# Side-chain edits in a nanobody against a MerR-type domain

The target was an HTH merR-type domain-containing protein from Bacillota, possibly a single domain of it.

Target sequence: MESSSKDPVFSISVAARLVGTSIRVLRYYEEMGLITPYRTDGNTRLYSDHNIKKLKLVFLLQKEKEVNLSGIKIILGIIADQKMTDGKVKELLLKF

Starting nanobody: EVQLVESGGGLVQAGGSLRLSCVASGIGANLNHMAWYRQPPGNERDWVATIIRDETDYADSVKGRFTVSRDNAKNTLYLQMNSLEPEDTATYYCWDIERAIWGQGTLVTVSS

The site spanned two stretches of target helix and loop: one carrying Ser22, Arg24, Val25 and Tyr28, the other Gln62, Lys63, Glu66 and Leu69. The binder's CDR2 faced the first and its CDR3 mainly the second. Residues are numbered sequentially along each chain, not by an antibody scheme. Every structure and binding outcome here was computed, not measured.

## 1. Positions 50, 56 and 98

The edits p.Thr50Leu, p.Thr56Ile and p.Glu98Asp gave a large predicted gain over the start, and all were kept. In CDR2, Leu50 packed against target Thr21, Ser22 and Val25, a patch threonine had only grazed, while Ile56 lost a backbone hydrogen bond to target Arg24. In CDR3, the shorter Asp98 retained the backbone bond with target Leu69 and added a hydrogen bond to target Tyr28. Binder His33 and Tyr37 also gained hydrogen bonds, to target Tyr28 and Lys63 respectively.

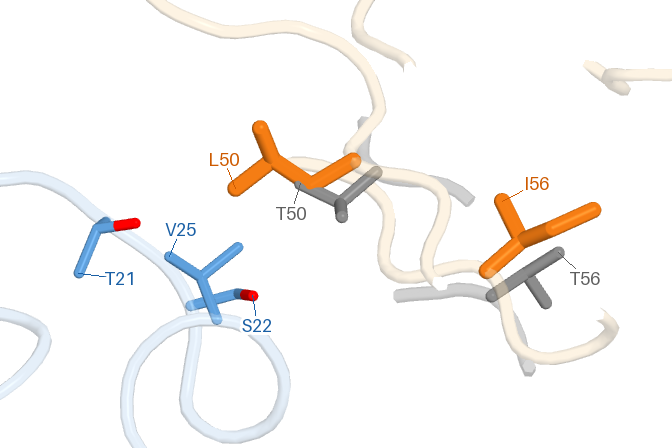
Edits p.Thr50Leu and p.Thr56Ile by target Thr21, Ser22 and Val25, with old side chains gray, new ones orange and target residues blue. Each close-up shows one of several predicted models, with close polar atoms joined by dashes; the discussion ignores those that don't recur across predictions.

## 2. Positions 57 and 100

With p.Asp57Ser and p.Ala100Gly, predicted binding was weaker than for the best design so far. CDR2's Asp57 had hydrogen-bonded to target Ser22 and formed a salt bridge with Arg24, and CDR3's Ala100 had rested on target Gln62 and Glu66. The mutant adopted a different pose without these contacts.

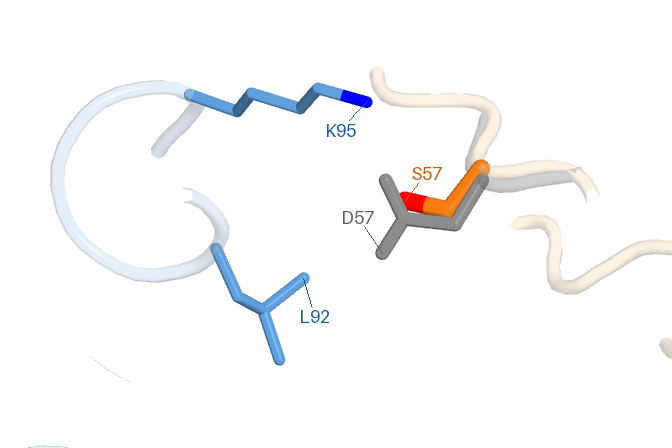
Edit p.Asp57Ser by target Leu92 and Lys95, with the old binder laid onto the new pose.

## 3. Positions 50 and 100

The modelled interface improved with p.Leu50Asn and p.Ala100Ser, making this the best design so far. Asn50 traded some packing for a hydrogen bond to target Ser22. Ser100 kept alanine's packing and added hydrogen bonds to target Gln62 and the Val67 backbone. Both polar groups found partners, which probably explained the gain.

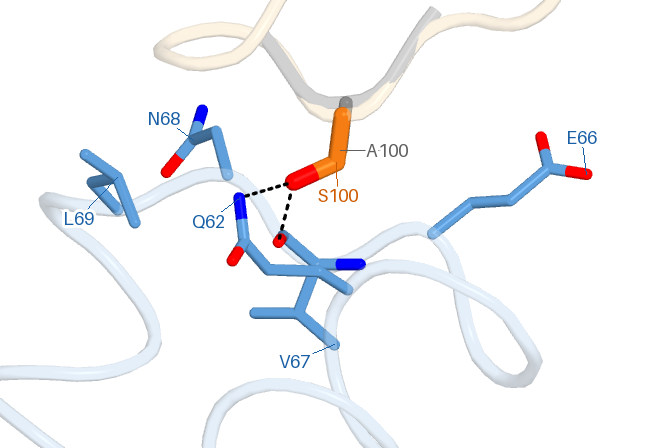
Edit p.Ala100Ser by target Gln62, Glu66 and Val67.

## 4. Positions 55, 95 and 100

Combining p.Glu55Leu, p.Trp95Phe and p.Ser100Tyr caused a large predicted loss. No reliable pose emerged. Leucine could not replace Glu55's salt bridge with target Arg24, phenylalanine offered target Phe59, Gln62 and Lys63 less surface than tryptophan had, and tyrosine may have crowded serine's space.

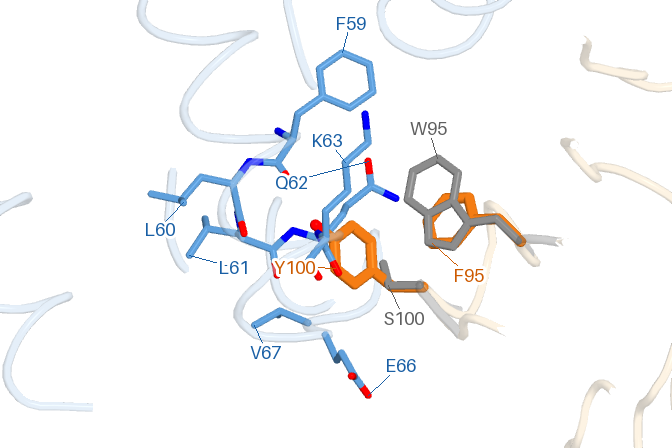
Edits p.Ser100Tyr and p.Trp95Phe by target Phe59, Gln62 and Lys63, laid onto the earlier pose.

## 5. Positions 57 and 98

The mutant with p.Asp57Ser and p.Asp98Arg was a much poorer predicted binder. Ser57 lost the salt bridge to target Arg24. Arg98 kept the backbone bond with target Leu69 but not the bond to Tyr28, and the hydrogen bonds from binder His33 and Tyr37 disappeared too.

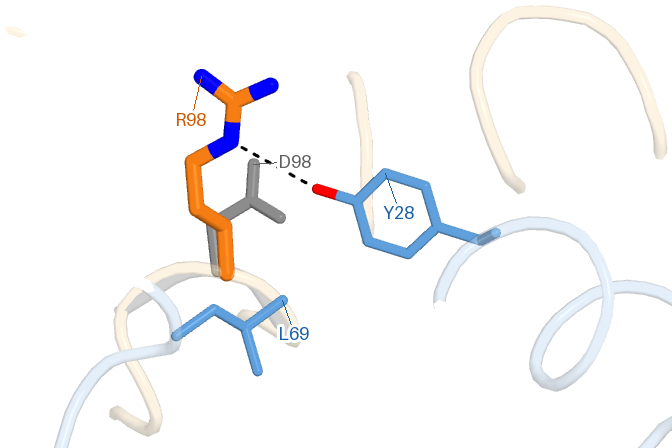
Edit p.Asp98Arg by target Tyr28 and Leu69.

## 6. Positions 52, 53 and 97

Predicted binding was far weaker after p.Ile52Gln, p.Arg53Val and p.Ile97Met. The mutant's placement was too uncertain to read contacts. The edits put a polar group where Ile52 had packed on target Arg24, Val25 and Tyr28, removed Arg53's salt-bridging charge near target Glu31, and made the side chain facing target Tyr28 and Tyr29 more flexible.

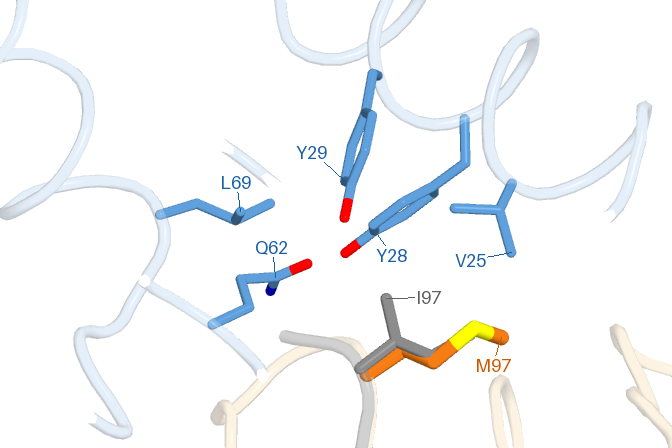
Edit p.Ile97Met by target Tyr28, Tyr29 and Gln62.

## 7. Positions 50 and 100

The modelled interface deteriorated sharply with p.Asn50Thr and p.Ser100Gly. Thr50 still touched target Val25 but made no hydrogen bond to Ser22. Gly100, lacking a side chain, lost both of serine's hydrogen bonds, and binder Tyr37 and Trp95 came away from target Lys63.

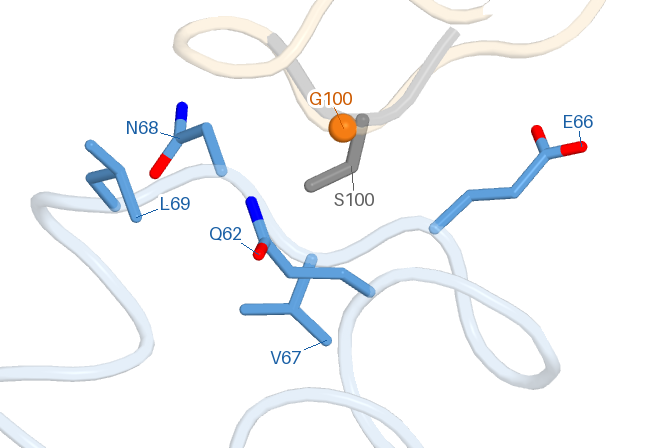
Edit p.Ser100Gly by target Gln62, Glu66 and Val67.

## 8. Positions 52 and 98

A predicted loss followed p.Ile52Val and p.Asp98Glu. One carbon smaller, Val52 packed on target Tyr28 but no longer on Arg24 or Val25. One carbon longer, Glu98 lay against target Leu69 and missed the bond to Tyr28, as did binder His33. Length seemed to matter even with the chemistry conserved.

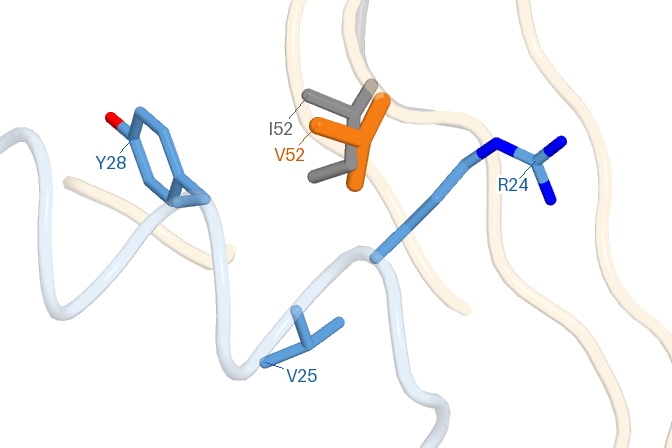
Edit p.Ile52Val by target Arg24, Val25 and Tyr28.

## 9. Positions 33, 53 and 100

Together, p.His33Leu, p.Arg53Asn and p.Ser100Trp made a far poorer predicted binder. It had no dependable pose. Leucine could not reproduce the hydrogen bond from CDR1's His33 to target Tyr28, Asn53 lacked the charge that had paired with target Glu31, and Trp100 was plausibly too bulky.

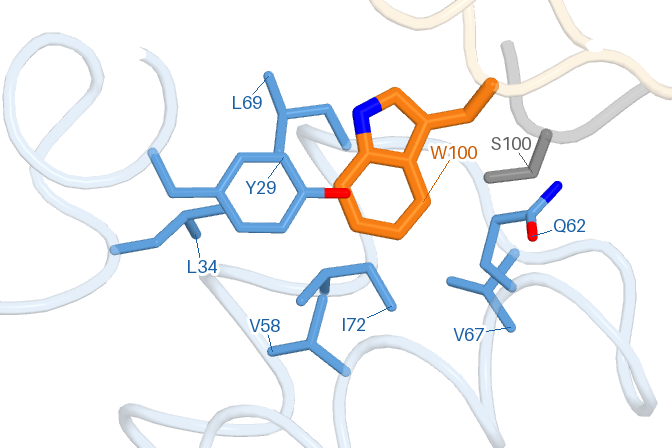
Edit p.Ser100Trp by target Gln62, Val67 and Leu69.

## 10. Positions 52, 95 and 100

The edits p.Ile52Gln, p.Trp95His and p.Ser100His brought a large predicted loss. Contacts could not be assigned with confidence. Two hydrophobic packing residues had become polar, and a ring had replaced the small serine beside target Gln62; any of these could have been responsible.

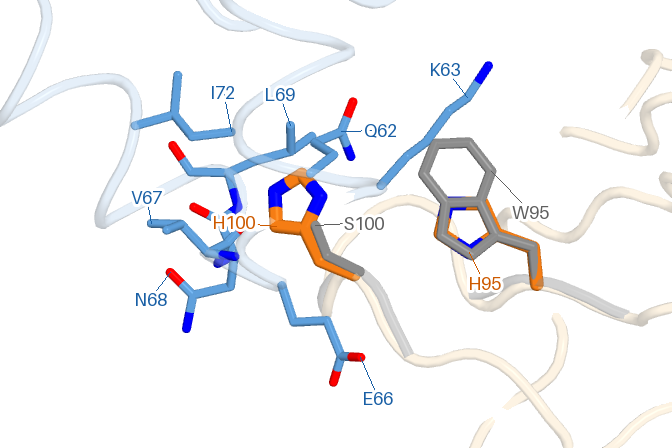
Edits p.Ser100His and p.Trp95His by target Gln62, Lys63 and Glu66, laid onto the earlier pose.

## 11. Positions 53 and 57

With p.Arg53Glu and p.Asp57Ser, predicted binding was stronger, and the mutant became the best design so far. The contacts did not explain this: Glu53 gave up the salt bridge to target Glu31 without finding a steady partner, and Ser57 gave up the one to target Arg24. Evidently neither bridge was essential, so p.Asp57Ser need not have caused the losses in mutants 2 and 5.

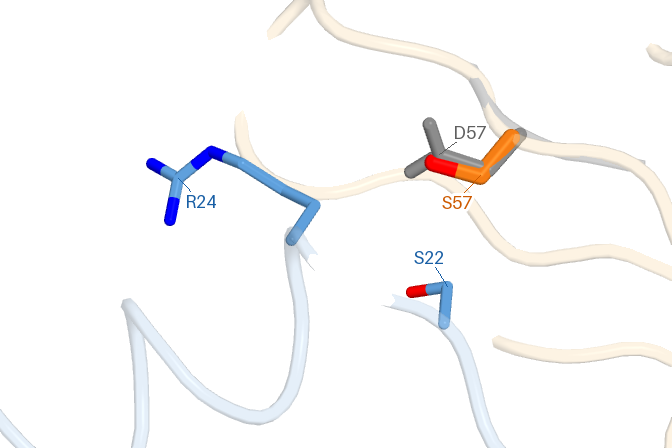
Edit p.Asp57Ser by target Ser22 and Arg24.

## 12. Positions 52 and 100

Introducing p.Ile52Tyr and p.Ser100Arg left predicted binding much weaker. The model settled on no trustworthy pose. Both side chains grew, perhaps beyond the room that Ile52 had occupied by target Val25 and Ser100 by target Gln62.

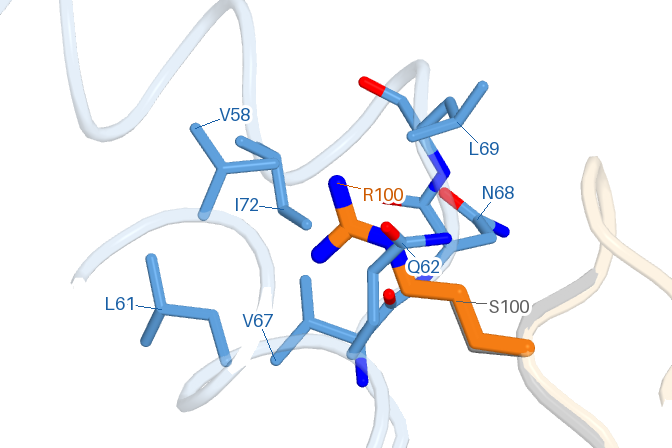
Edit p.Ser100Arg by target Gln62, Val67 and Leu69, laid onto the earlier pose.

## 13. Positions 50 and 100

Repeated on the new background, p.Asn50Thr and p.Ser100Gly again produced a large predicted loss. This time even the pose was uncertain. The edits removed the groups that had hydrogen-bonded to target Ser22, Gln62 and Val67.

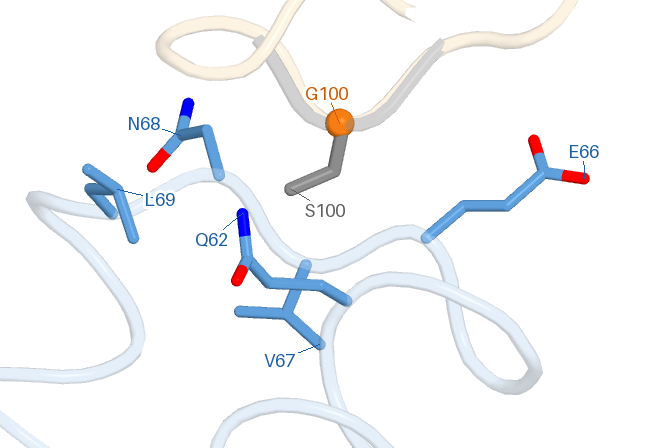
Edit p.Ser100Gly by target Gln62, Glu66 and Val67, laid onto the earlier pose.

## 14. Positions 29, 50 and 100

Under p.Ala29Ser, p.Asn50Thr and p.Ser100Gly, the modelled interface deteriorated greatly. CDR1 position 29 had no steady target contact before or after. Thr50 and Gly100 lost the same hydrogen bonds as in mutant 7, and binder Tyr37 switched from target Lys63 to the Gly20 backbone.

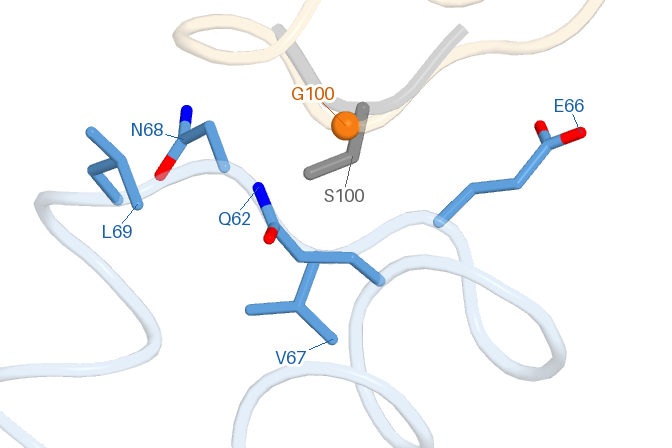
Edit p.Ser100Gly by target Gln62, Glu66 and Val67.

## 15. Positions 50 and 100

The pair p.Asn50Ser and p.Ser100Pro yielded a much poorer predicted binder. Its position on the target was unresolved. Ser50 may have been too short to reach target Ser22, while proline had neither a hydroxyl nor a backbone NH to offer target Gln62 and Val67.

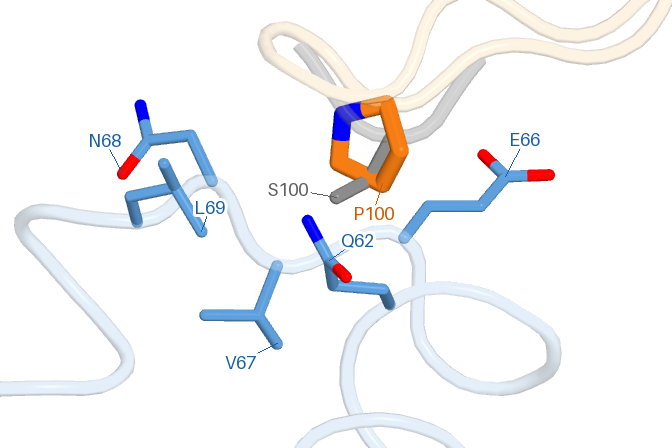
Edit p.Ser100Pro by target Gln62, Glu66 and Val67.

## 16. Positions 97 and 98

A large predicted loss came with p.Ile97Met and p.Asp98Ser. Met97 preserved isoleucine's contacts with target Tyr29 and Gln62 and added Val25. Ser98, however, lost its bonds to target Tyr28 and Leu69, and the His33 and Tyr37 hydrogen bonds went too, making position 98 the likelier cause.

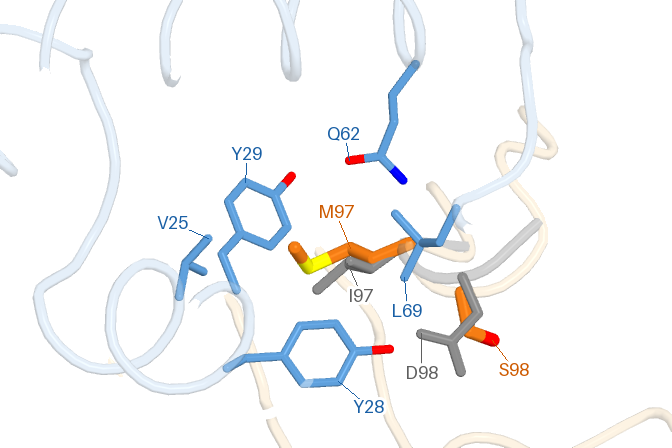
Edits p.Ile97Met and p.Asp98Ser by target Tyr28, Tyr29 and Leu69.

## 17. Positions 31, 97 and 100

Predicted binding was weaker with p.Leu31Thr, p.Ile97Val and p.Ser100Ala. CDR1 position 31 remained without steady contacts, and Val97 packed on target Tyr28 instead of Tyr29. Ala100 still packed on target Gln62 and Glu66 but lost both hydrogen bonds, suggesting that serine's hydroxyl mattered.

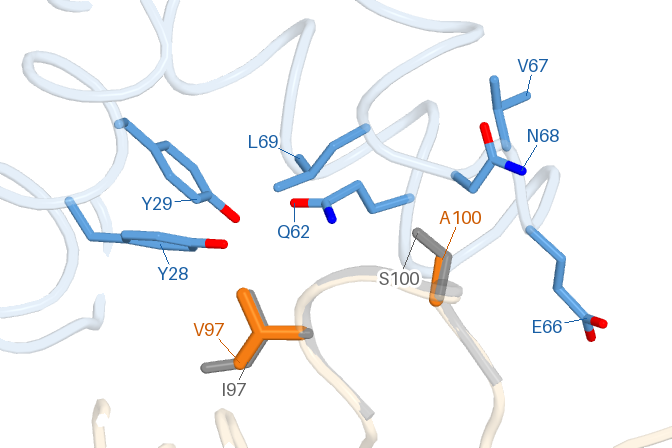
Edits p.Ser100Ala and p.Ile97Val by target Tyr28, Tyr29 and Gln62.

## 18. Positions 98 and 100

The modelled interface deteriorated severely after p.Asp98Arg and p.Ser100Gly. Arg98 retained only its backbone bond with target Leu69, and Gly100 merely brushed the target. Binder His33 and Tyr37 again lost their hydrogen bonds, suggesting that effects spread beyond CDR3.

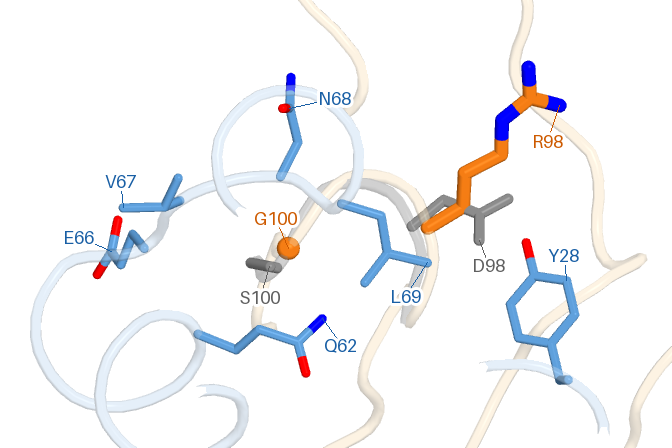
Edits p.Ser100Gly and p.Asp98Arg by target Tyr28, Gln62 and Leu69.

## 19. Positions 57 and 98

With p.Ser57Lys and p.Asp98Pro, predicted binding was far weaker. No credible pose was found. Lysine might have been repelled by nearby target Arg24, which serine had only skimmed. Proline removed the carboxylate that had bonded to target Tyr28 and may have disrupted the backbone pairing with Leu69.

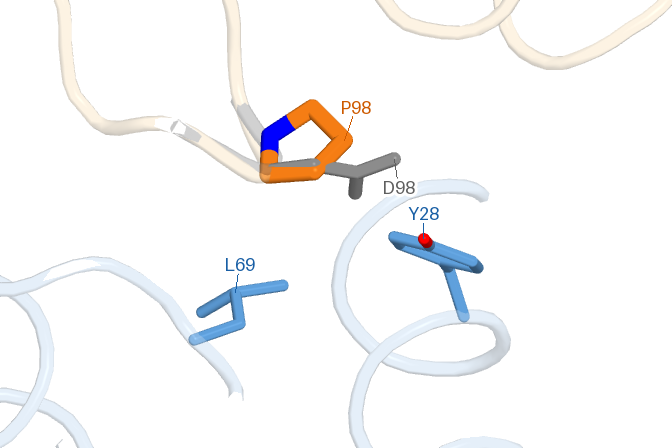
Edit p.Asp98Pro by target Tyr28 and Leu69, laid onto the earlier pose.

## What the predictions favored

Mutant 11 was the best overall, a far better predicted binder than the start, with a confidently modelled interface. It carried p.Thr50Asn, p.Arg53Glu, p.Thr56Ile, p.Asp57Ser, p.Glu98Asp and p.Ala100Ser.

Final sequence: EVQLVESGGGLVQAGGSLRLSCVASGIGANLNHMAWYRQPPGNERDWVANIIEDEISYADSVKGRFTVSRDNAKNTLYLQMNSLEPEDTATYYCWDIDRSIWGQGTLVTVSS

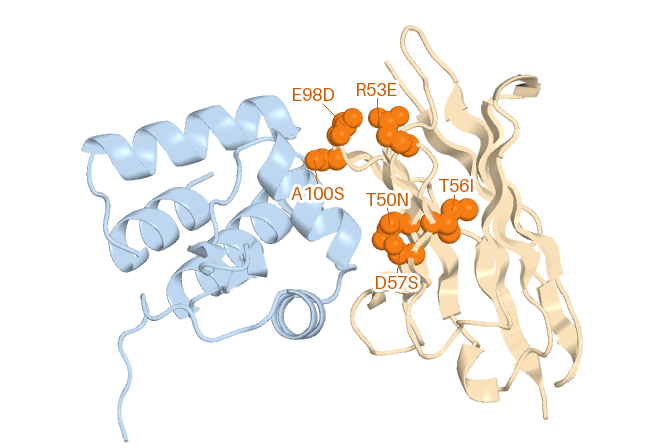
The final complex, with the target pale blue, the binder pale orange and side chains differing from the start as orange spheres.

Because edits always came in groups, individual preferences remain inferences. The predictions favored compact polar side chains with just the reach to hydrogen-bond: binder Asn50 to target Ser22, Asp98 to target Tyr28, and Ser100 to target Gln62 and the Val67 backbone. Binder His33 and Tyr37 added bonds to target Tyr28 and Lys63, and Glu55 kept its salt bridge with target Arg24.

Hydrophobic packing came from binder Ile52 on target Arg24, Val25 and Tyr28, Ile97 on target Tyr29, and Trp95 on target Phe59, Gln62 and Lys63, supported by framework Trp47 and Trp102. Salt bridges from binder positions 53 and 57 were dispensable. The predictions disfavored designs with glycine, proline or bulky residues at binder position 100, designs that resized Ile52 or made it polar, and designs that replaced Asp98.